# Nanobody substitutions against an ACT domain protein

The target is an ACT domain protein from Eubacteriales.

Target sequence: MFIKQLSVFLENKRGRLVEITELIAQAGIDLRAVSLADTSDFGILRVIVDKPDEAEKVLRAAGHTVALTDVIAVGLKDDPGQFSKAIKVLAENNIQVEYMYAFTGNHQGTAYVIMKLDDLDAGIKALNQSGATILTTDDVYNM

Starting nanobody, numbered sequentially along the chain: EVQLVESGGGVVQPGGSLRLSCVASRIGYRLRVIAWYRQTPGNQRDWLATIGEGGRTGYADSVKGRFTVSRDNAKNTVYLQMNSLRPEDTALYYCRDLLMGYWGQGTLVTVSS

Predicted complex (target, then binder):
């Protein structure tokens, strides 16, 4: 139920994003979601791809600091309040959302959100009990 | 799951120094990209400093010049050297694995006369 996020440490921001995205594209690997978390001197590029193990190898071979990080993908109906309902369920169960970002592209009627939680197992349990959809690895990798 | 473990906190007078250490609980888990944060009651954790796998560092403006992050790869340990400590540096200090998102439990630093 966990999906693998590429977490790439960016020490020099200029040109690094282009290099990383081109390496992924040249390897024939599709992007599902992208987020850049930034500090004054560093960044963490977070990417969901269809072939995470392959992408990690490609980036590592090119000298990038990269790891595979466990996250979940949550499907939310595009109705008012569905997002805040999911956040509320997590808060009521004392689960912190460390970060989140959306899938790329058009997913008519459904928003797909990547979430990193302080407790992924408890988060999955809480969200399932509230009726939220948690995507499988097949759902994410075979889109 | 890997736990990070901070140590080296304590009570010091203003102007004093402390060195904090960060290690992994699991043997063989290599520390790669580590950041230090601190938290006062009722507030979010504030980023302080980051050290990359190759040893490159970065600092928040609030601690630049007073705090130094370093690593000893042979000991698989990351340090935060805190100099010229002030009462406002009183906080719970955490290390975090930025790639994997693991946190430590924190070590308390108290700066008071």
């Amino acid at each position: 139920m966990f999906i693998k996020q590429l977490s790439v440490f960016l020490e020099n921001k200029r040109g690094r994003l282009v290099e990383i995205t081109e390496l992924i594209a040249q390897a024939g690997i599709d992007l599902r979601a992208v987020s850049l978390a930034d500090t004054s001197d560093f960044g963490i590029l977070r990417v969901i791809v269809d072939k995470p193990d392959e992408a990690e190898k490609v980036l590592r071979a090119a000298g990038h600091t990269v790891a595979l990080t466990d996250v979940i993908a949550v499907g939310l109906k595009d109705d008012p309040g569905q997002f805040s309902k999911a956040i509320k369920v997590l808060a009521e169960n004392n689960i912190q959302v460390e970060y989140m970002y959306a899938f790329t592209g058009n997913h008519q009627g459904t928003a797909y959100v990547i979430m990193k939680l302080d407790d992924l197992d408890a988060g999955i349990k809480a969200l399932n009990q509230s009726g939220a959809t948690i995507l499988t690895t097949d759902d994410v990798y075979n889109m | 799951e890997v736990q990070l473990v901070e140590s080296g906190g304590g009570v010091v007078q203003p102007g004093g120094s402390l060195r904090l250490s960060c290690v992994a609980s699991r043997i063989g888990y290599r520390l790669r990209v580590i950041a230090w944060y601190r938290q006062t009651p009722g507030n979010q954790r504030d980023w302080l400093a980051t050290i990359g796998e190759g040893g490159r560092t970065g600092y928040a403006d609030s601690v630049k010049g007073r705090f130094t992050v370093s690593r000893d790869n042979a000991k698989n340990t990351v340090y935060l050297q805190m100099n010229s400590l002030r009462p406002e540096d009183t906080a719970l200090y955490y290390c975090r694995d930025l790639l994997m998102g693991y946190w430590g439990q924190g070590t308390l630093v108290t700066v008071s006369s």

All structures here are computed, and every effect on binding is a prediction drawn from them, not a measurement.

## L98I/L99M

Q: In the binder's CDR3, Leu98 grazes target Ile44, while Leu99 lies against target Ser7, Phe9 and Ala67 and hydrogen-bonds through its backbone to Ser7 and Thr69. What does L98I/L99M do?

A: The mutant ranks far worse, with no reliable pose. Leucine's shape may matter at 99, though either substitution could be responsible. The start remains the working design.

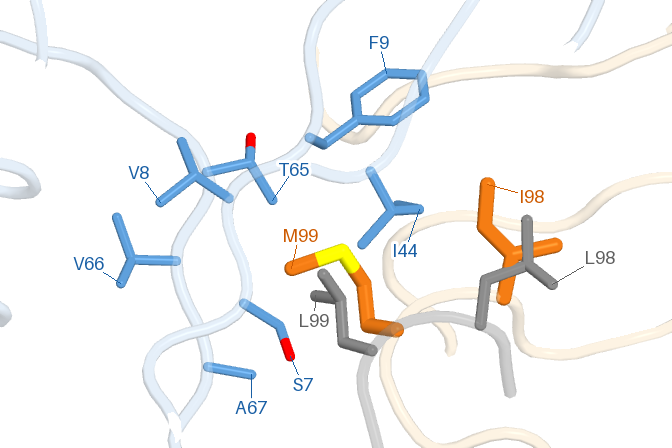
L98I/L99M near target Ser7, Phe9 and Ile44, with old side chains gray, new ones orange and target residues blue. The close-ups each come from a single predicted structure, whose polar contacts are dashed; some don't hold up in repeat predictions, and the text doesn't count them.

## R56K

Q: CDR2's Arg56 rests against target Glu11. How does R56K compare?

A: Predicted affinity holds about level, and the substitution is not kept. Lysine also reaches Glu11, so these long, positive side chains seem interchangeable here.

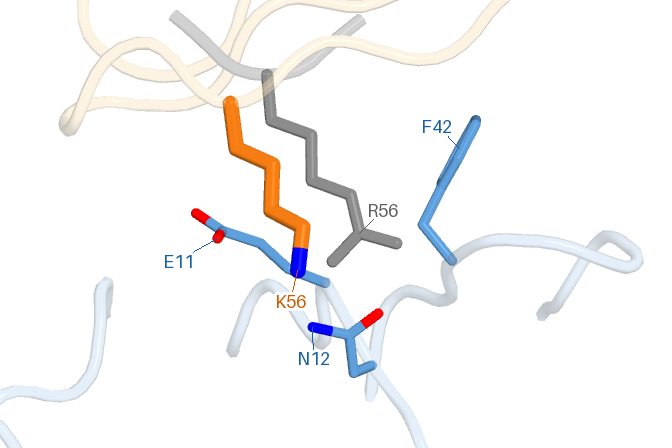
R56K beside target Glu11, Asn12 and Phe42.

## G54E/M100G

Q: CDR2's Gly54 has no steady contact, and CDR3's Met100 touches target Thr69. What follows from G54E/M100G?

A: The pair is expected to hurt and is dropped. Its pose is uncertain; losing methionine's packing is one possible cause, adding a charge another.

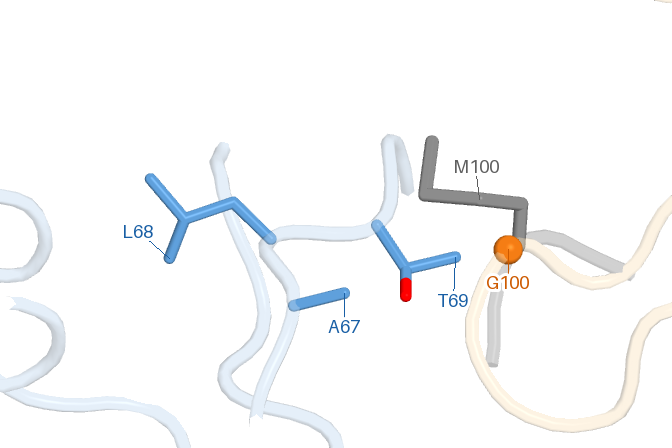
M100G near target Ala67, Leu68 and Thr69.

## G52P/G58N

Q: In CDR2, Gly52 skims target Phe9 and Glu11, and Gly58 skims target Asp41 and Phe42. How does G52P/G58N fare?

A: It ranks about the same and is not adopted. Pro52 meets Phe9 and other packing appears, but binder Glu53 loses its hydrogen bond to target Thr65, perhaps offsetting the gains.

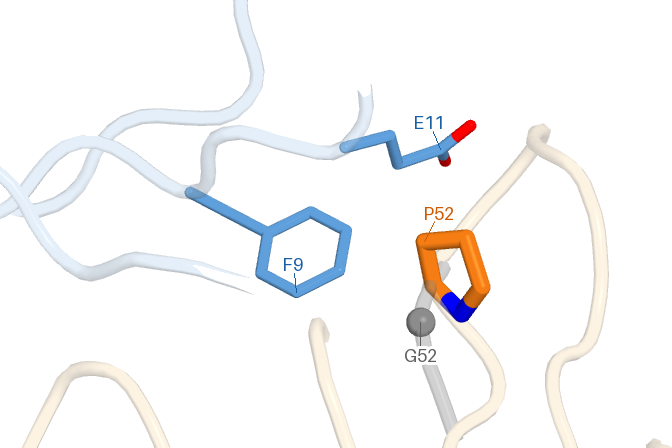
G52P beside target Phe9 and Glu11.

## G52A/L98E

Q: Binder Gly52 only brushes target Phe9 and Glu11, as Leu98 does target Ile44. What about G52A/L98E?

A: The modelled interaction gets stronger, making this the working design. Ala52 sits against Phe9 and Glu11, although binder Arg56 stops packing against Glu11. Glu98 still hardly reaches Ile44. A methyl filling a small gap is plausible, but neither substitution is tested alone.

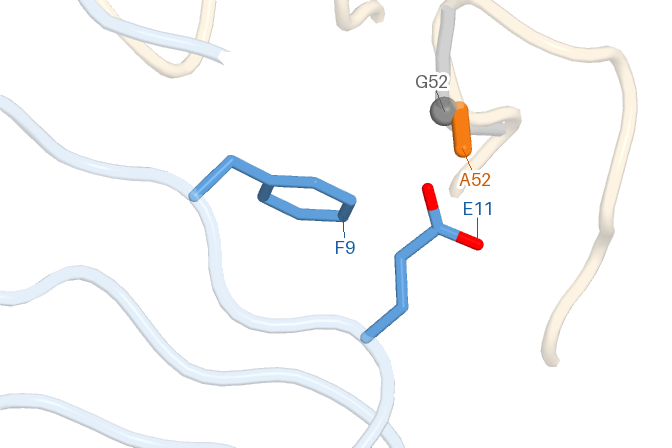
G52A beside target Phe9 and Glu11.

## Y59V/E98G

Q: CDR2's Tyr59 lightly touches target Asp41, and CDR3's Glu98 lightly touches target Ile44. Does Y59V/E98G matter?

A: Predicted affinity falls, so the mutant is set aside. Both faint contacts persist, leaving the decline unexplained.

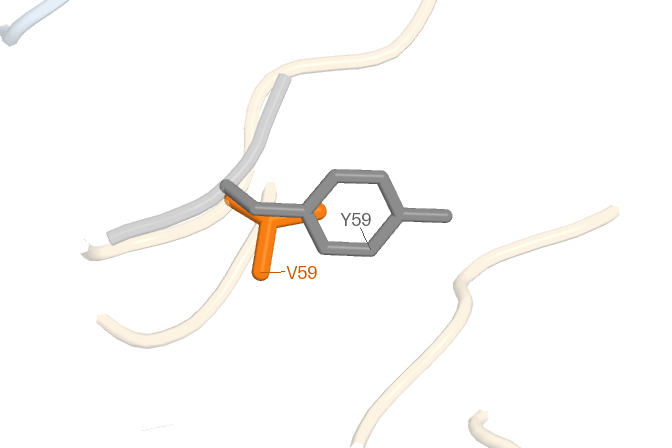
Y59V, with no target residue near enough to draw.

## G54H

Q: Binder Gly54 has no consistent partner on the target. What does G54H bring?

A: The ranking hardly moves, and glycine stays. His54 just reaches target Thr65, and binder Arg56 again packs against target Glu11. Position 54 probably lies at the interface's edge.

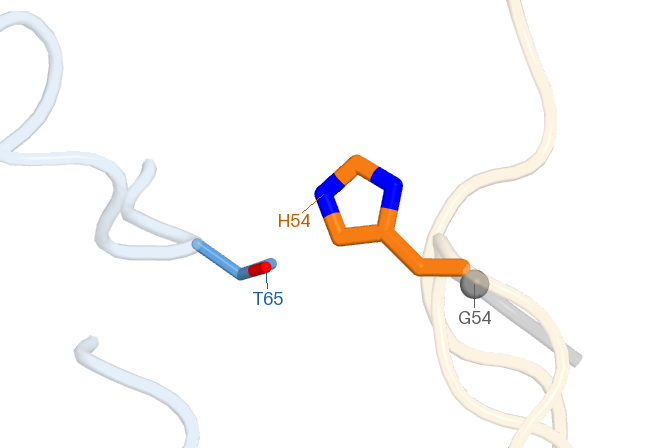
G54H near target Thr65.

## V33Y/A52G

Q: CDR1's Val33 contacts target Phe9, and CDR2's Ala52 contacts both Phe9 and Glu11. What happens with V33Y/A52G?

A: The mutant ranks much worse, lacks a dependable pose and is discarded. Earlier designs accommodated Gly52, so suspicion falls on tyrosine crowding Phe9.

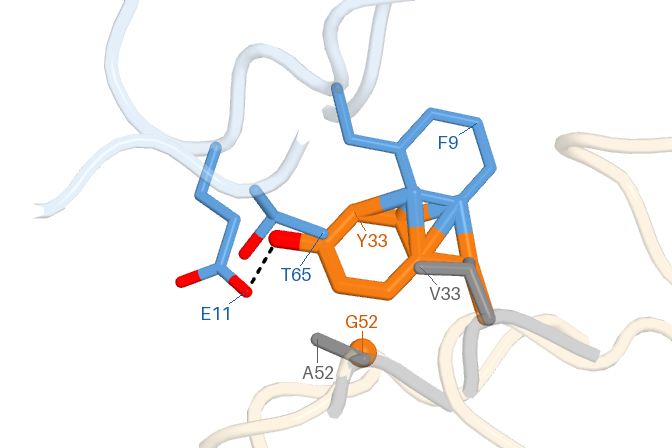
V33Y/A52G near target Phe9, Glu11 and Thr65.

## L99A

Q: Binder Leu99 presses against target Ser7, Phe9 and Ala67, with backbone hydrogen bonds to Ser7 and Thr69. What is the effect of L99A?

A: Predicted affinity falls sharply, and leucine stays. No convincing pose emerges. Alanine has the same backbone groups, so leucine's nonpolar side chain probably anchors the loop where those bonds can form.

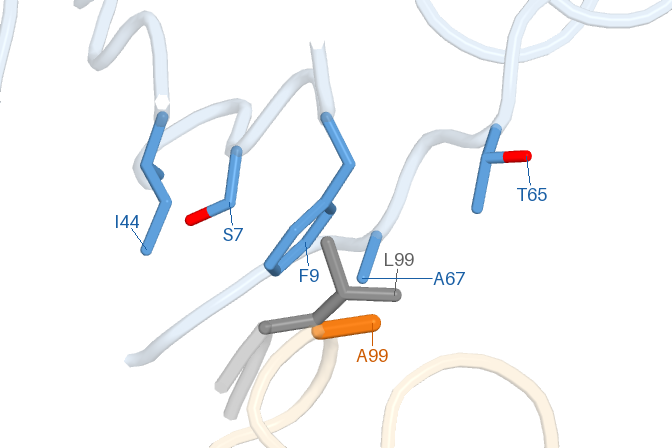
L99A near target Ser7, Phe9 and Ala67.

## A52I/T57I

Q: In CDR2, Ala52 meets target Phe9 and Glu11, while Thr57 grazes target Phe42. How does A52I/T57I rank?

A: Far worse, and it is not kept. The pose is unreliable. Branched isoleucine may be too bulky at 52, though Ile57 could contribute.

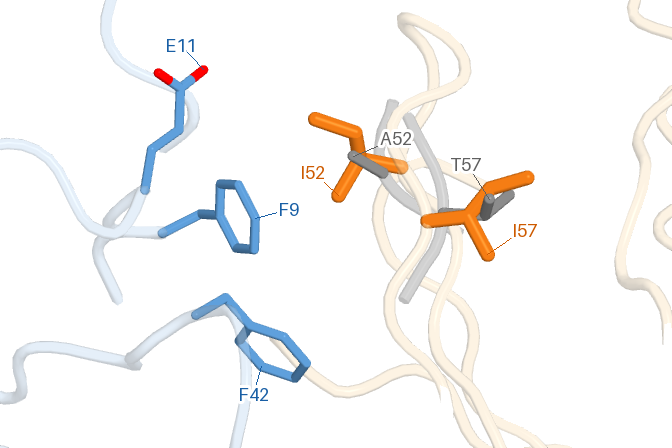
A52I/T57I near target Phe9, Glu11 and Phe42.

## A52S/G101P

Q: Binder Ala52 touches target Phe9 and Glu11, and CDR3's Gly101 skims the target's own Glu98. What comes of A52S/G101P?

A: The modelled interaction gets weaker, so both are dropped. Ser52 keeps its neighbours and adds a hydrogen bond to Glu11, but binder Met100 leaves target Leu68 and Thr69. Rigid proline may distort the adjacent backbone, outweighing the new bond.

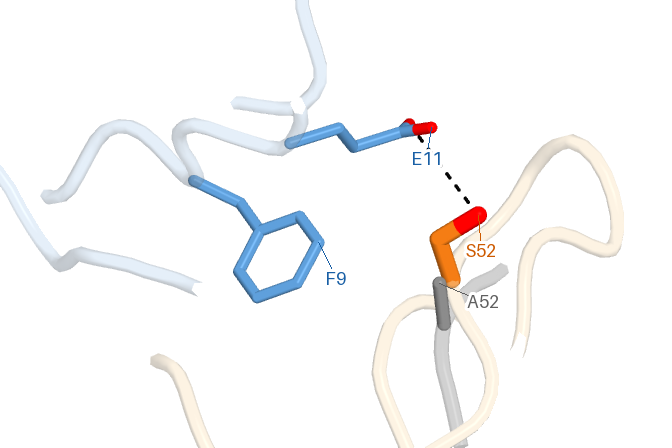
A52S beside target Phe9 and Glu11.

## V33Y/E98D

Q: Binder Val33 lies against target Phe9, and binder Glu98 brushes target Ile44. What does V33Y/E98D do?

A: It is expected to hurt badly and is left behind. Both Tyr33 mutants lack a trustworthy pose, which suggests too little room for the ring, although neither isolates it.

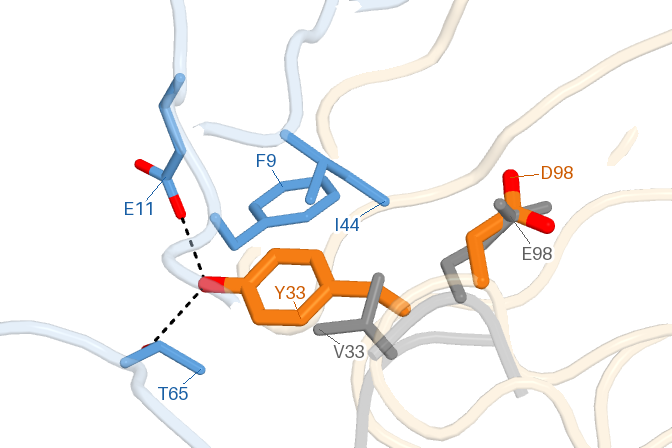
V33Y/E98D near target Phe9, Ile44 and Thr65.

## R56F

Q: Binder Arg56 now hydrogen-bonds to the backbone of target Glu11 and leans on target Phe42. How does R56F fare?

A: Predicted affinity rises, and Phe56 joins the working design. Its ring contacts target Phe9, Glu11, Asp41 and Phe42, while binder Leu99 gains target Ile44 and Val66. Binder Arg32 and Glu53 lose hydrogen bonds to target Val66 and Thr65, and Ala52 leaves Glu11. Covering the two target phenylalanines apparently outweighs these losses.

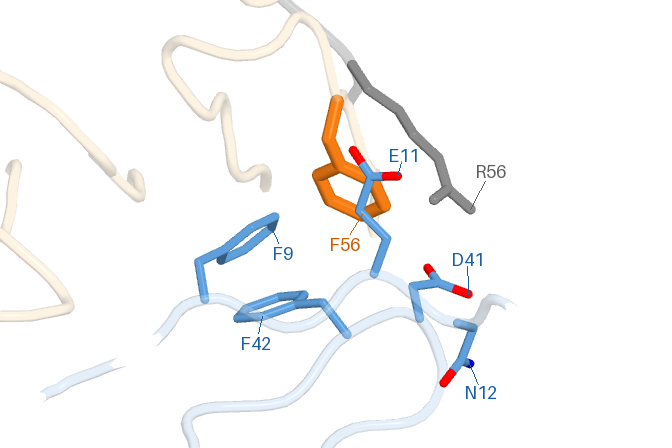
R56F among target Phe9, Glu11, Asp41 and Phe42.

## A52M

Q: Binder Ala52 sits against target Phe9. What follows from A52M?

A: The modelled interaction gets much weaker, so alanine stays. Met52 still touches Phe9, and binder Arg32 regains its hydrogen bond. However, binder Glu53 loses target Thr65, Leu99 loses target Ile44 and Val66, and Arg96 nears the like-charged target Arg46. The longer side chain probably pushes the binder out of position.

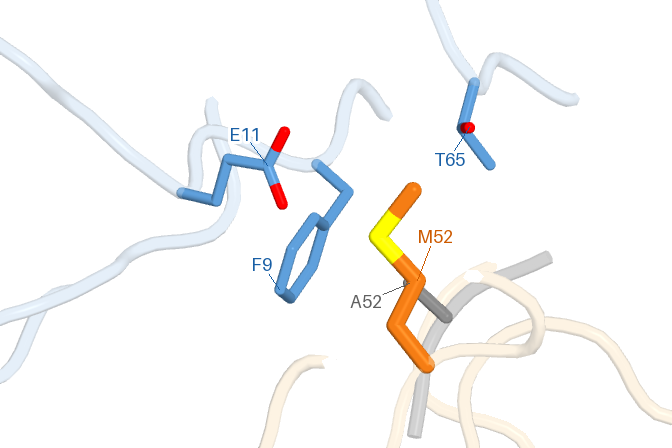
A52M near target Phe9, Glu11 and Thr65.

## V33A/E98L

Q: Binder Val33 contacts target Phe9, while binder Glu98 scarcely reaches target Ile44. What about V33A/E98L?

A: The mutant ranks better and becomes the working design. Ala33 retains Phe9, and Leu98 covers target Phe9 and Phe42. Binder Thr50 gains Phe9, and Leu99 gains target Thr65. Leu98 only grazed the target at the start, so the smaller Ala33 may give it room, though their effects are not separated.

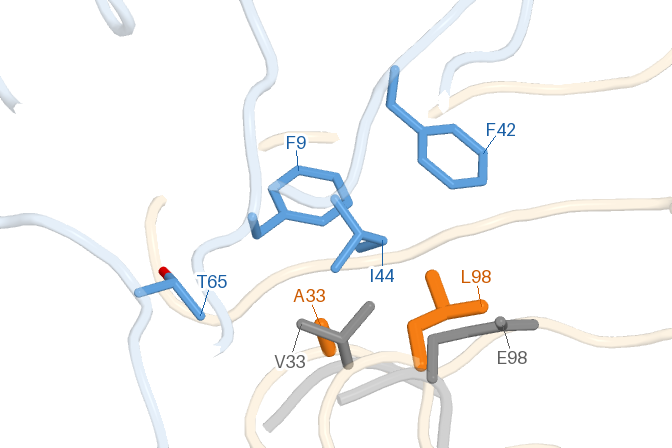
V33A/E98L near target Phe9, Phe42 and Ile44.

## A33V/L99R

Q: Binder Ala33 touches target Phe9. Binder Leu99 nestles among target Ser7, Val8, Phe9, Ile44, Thr65, Val66 and Ala67, hydrogen-bonding through its backbone to Ser7 and Thr69. What happens with A33V/L99R?

A: Predicted affinity falls steeply, and neither substitution is kept. No credible pose remains. Earlier designs tolerated Val33, so the likelier cause is a long, charged arginine in a largely nonpolar site.

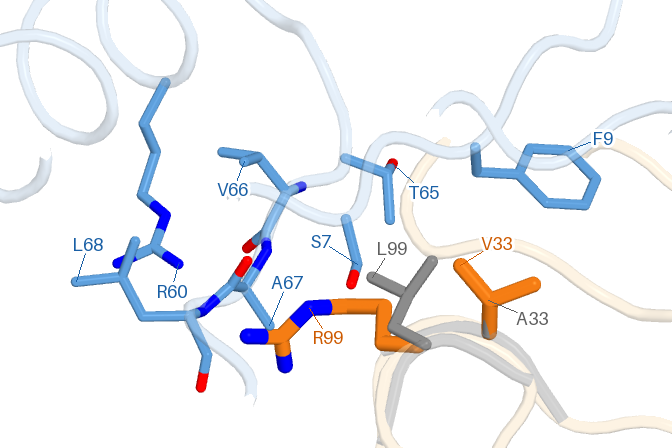
A33V/L99R, laid onto the earlier design's pose, near target Ser7, Phe9, Val66 and Ala67.

## What this target wants

The best design carries V33A/G52A/R56F, with position 98 back at leucine. It ranks far better than the start, and its interface is predicted with confidence.

Final sequence: EVQLVESGGGVVQPGGSLRLSCVASRIGYRLRAIAWYRQTPGNQRDWLATIAEGGFTGYADSVKGRFTVSRDNAKNTVYLQMNSLRPEDTALYYCRDLLMGYWGQGTLVTVSS

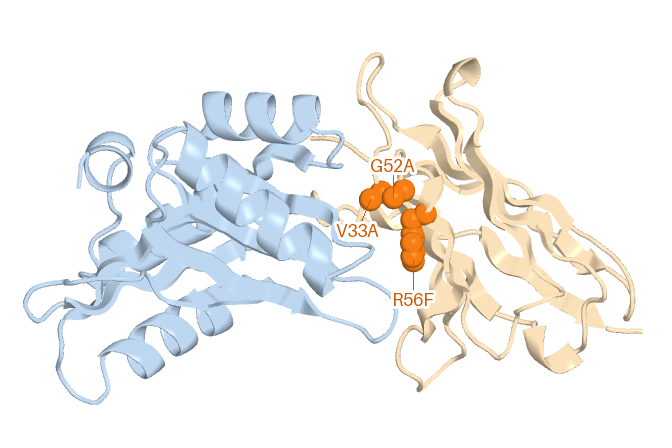
The final complex, with the target pale blue, the binder pale orange and side chains that differ from the start as orange spheres.

The predictions favor a close, mostly nonpolar fit around target Phe9 and Phe42. Binder Thr50, Phe56 and Leu98 contact both rings, and framework Trp47 adds contacts with target Asp41 and Phe42. At 56, an aromatic ring is preferred to a positive charge. Positions 33 and 52 face Phe9 and appear to need small side chains, with alanine at both in the best design.

They also favor keeping binder Leu99, whose side chain and backbone engage the target strands carrying Ser7 and Thr69, and its neighbour Met100, which covers target Leu68 and Thr69. Every mutant that replaces Leu99 ranks far worse.

The clearest things to avoid are alanine at 99 and methionine at 52, each tested alone. Paired substitutions also cast doubt on tyrosine at 33, isoleucine at 52, methionine or arginine at 99, glycine at 100 and proline at 101. An extra hydrogen bond is unlikely to help if it comes with poorer packing.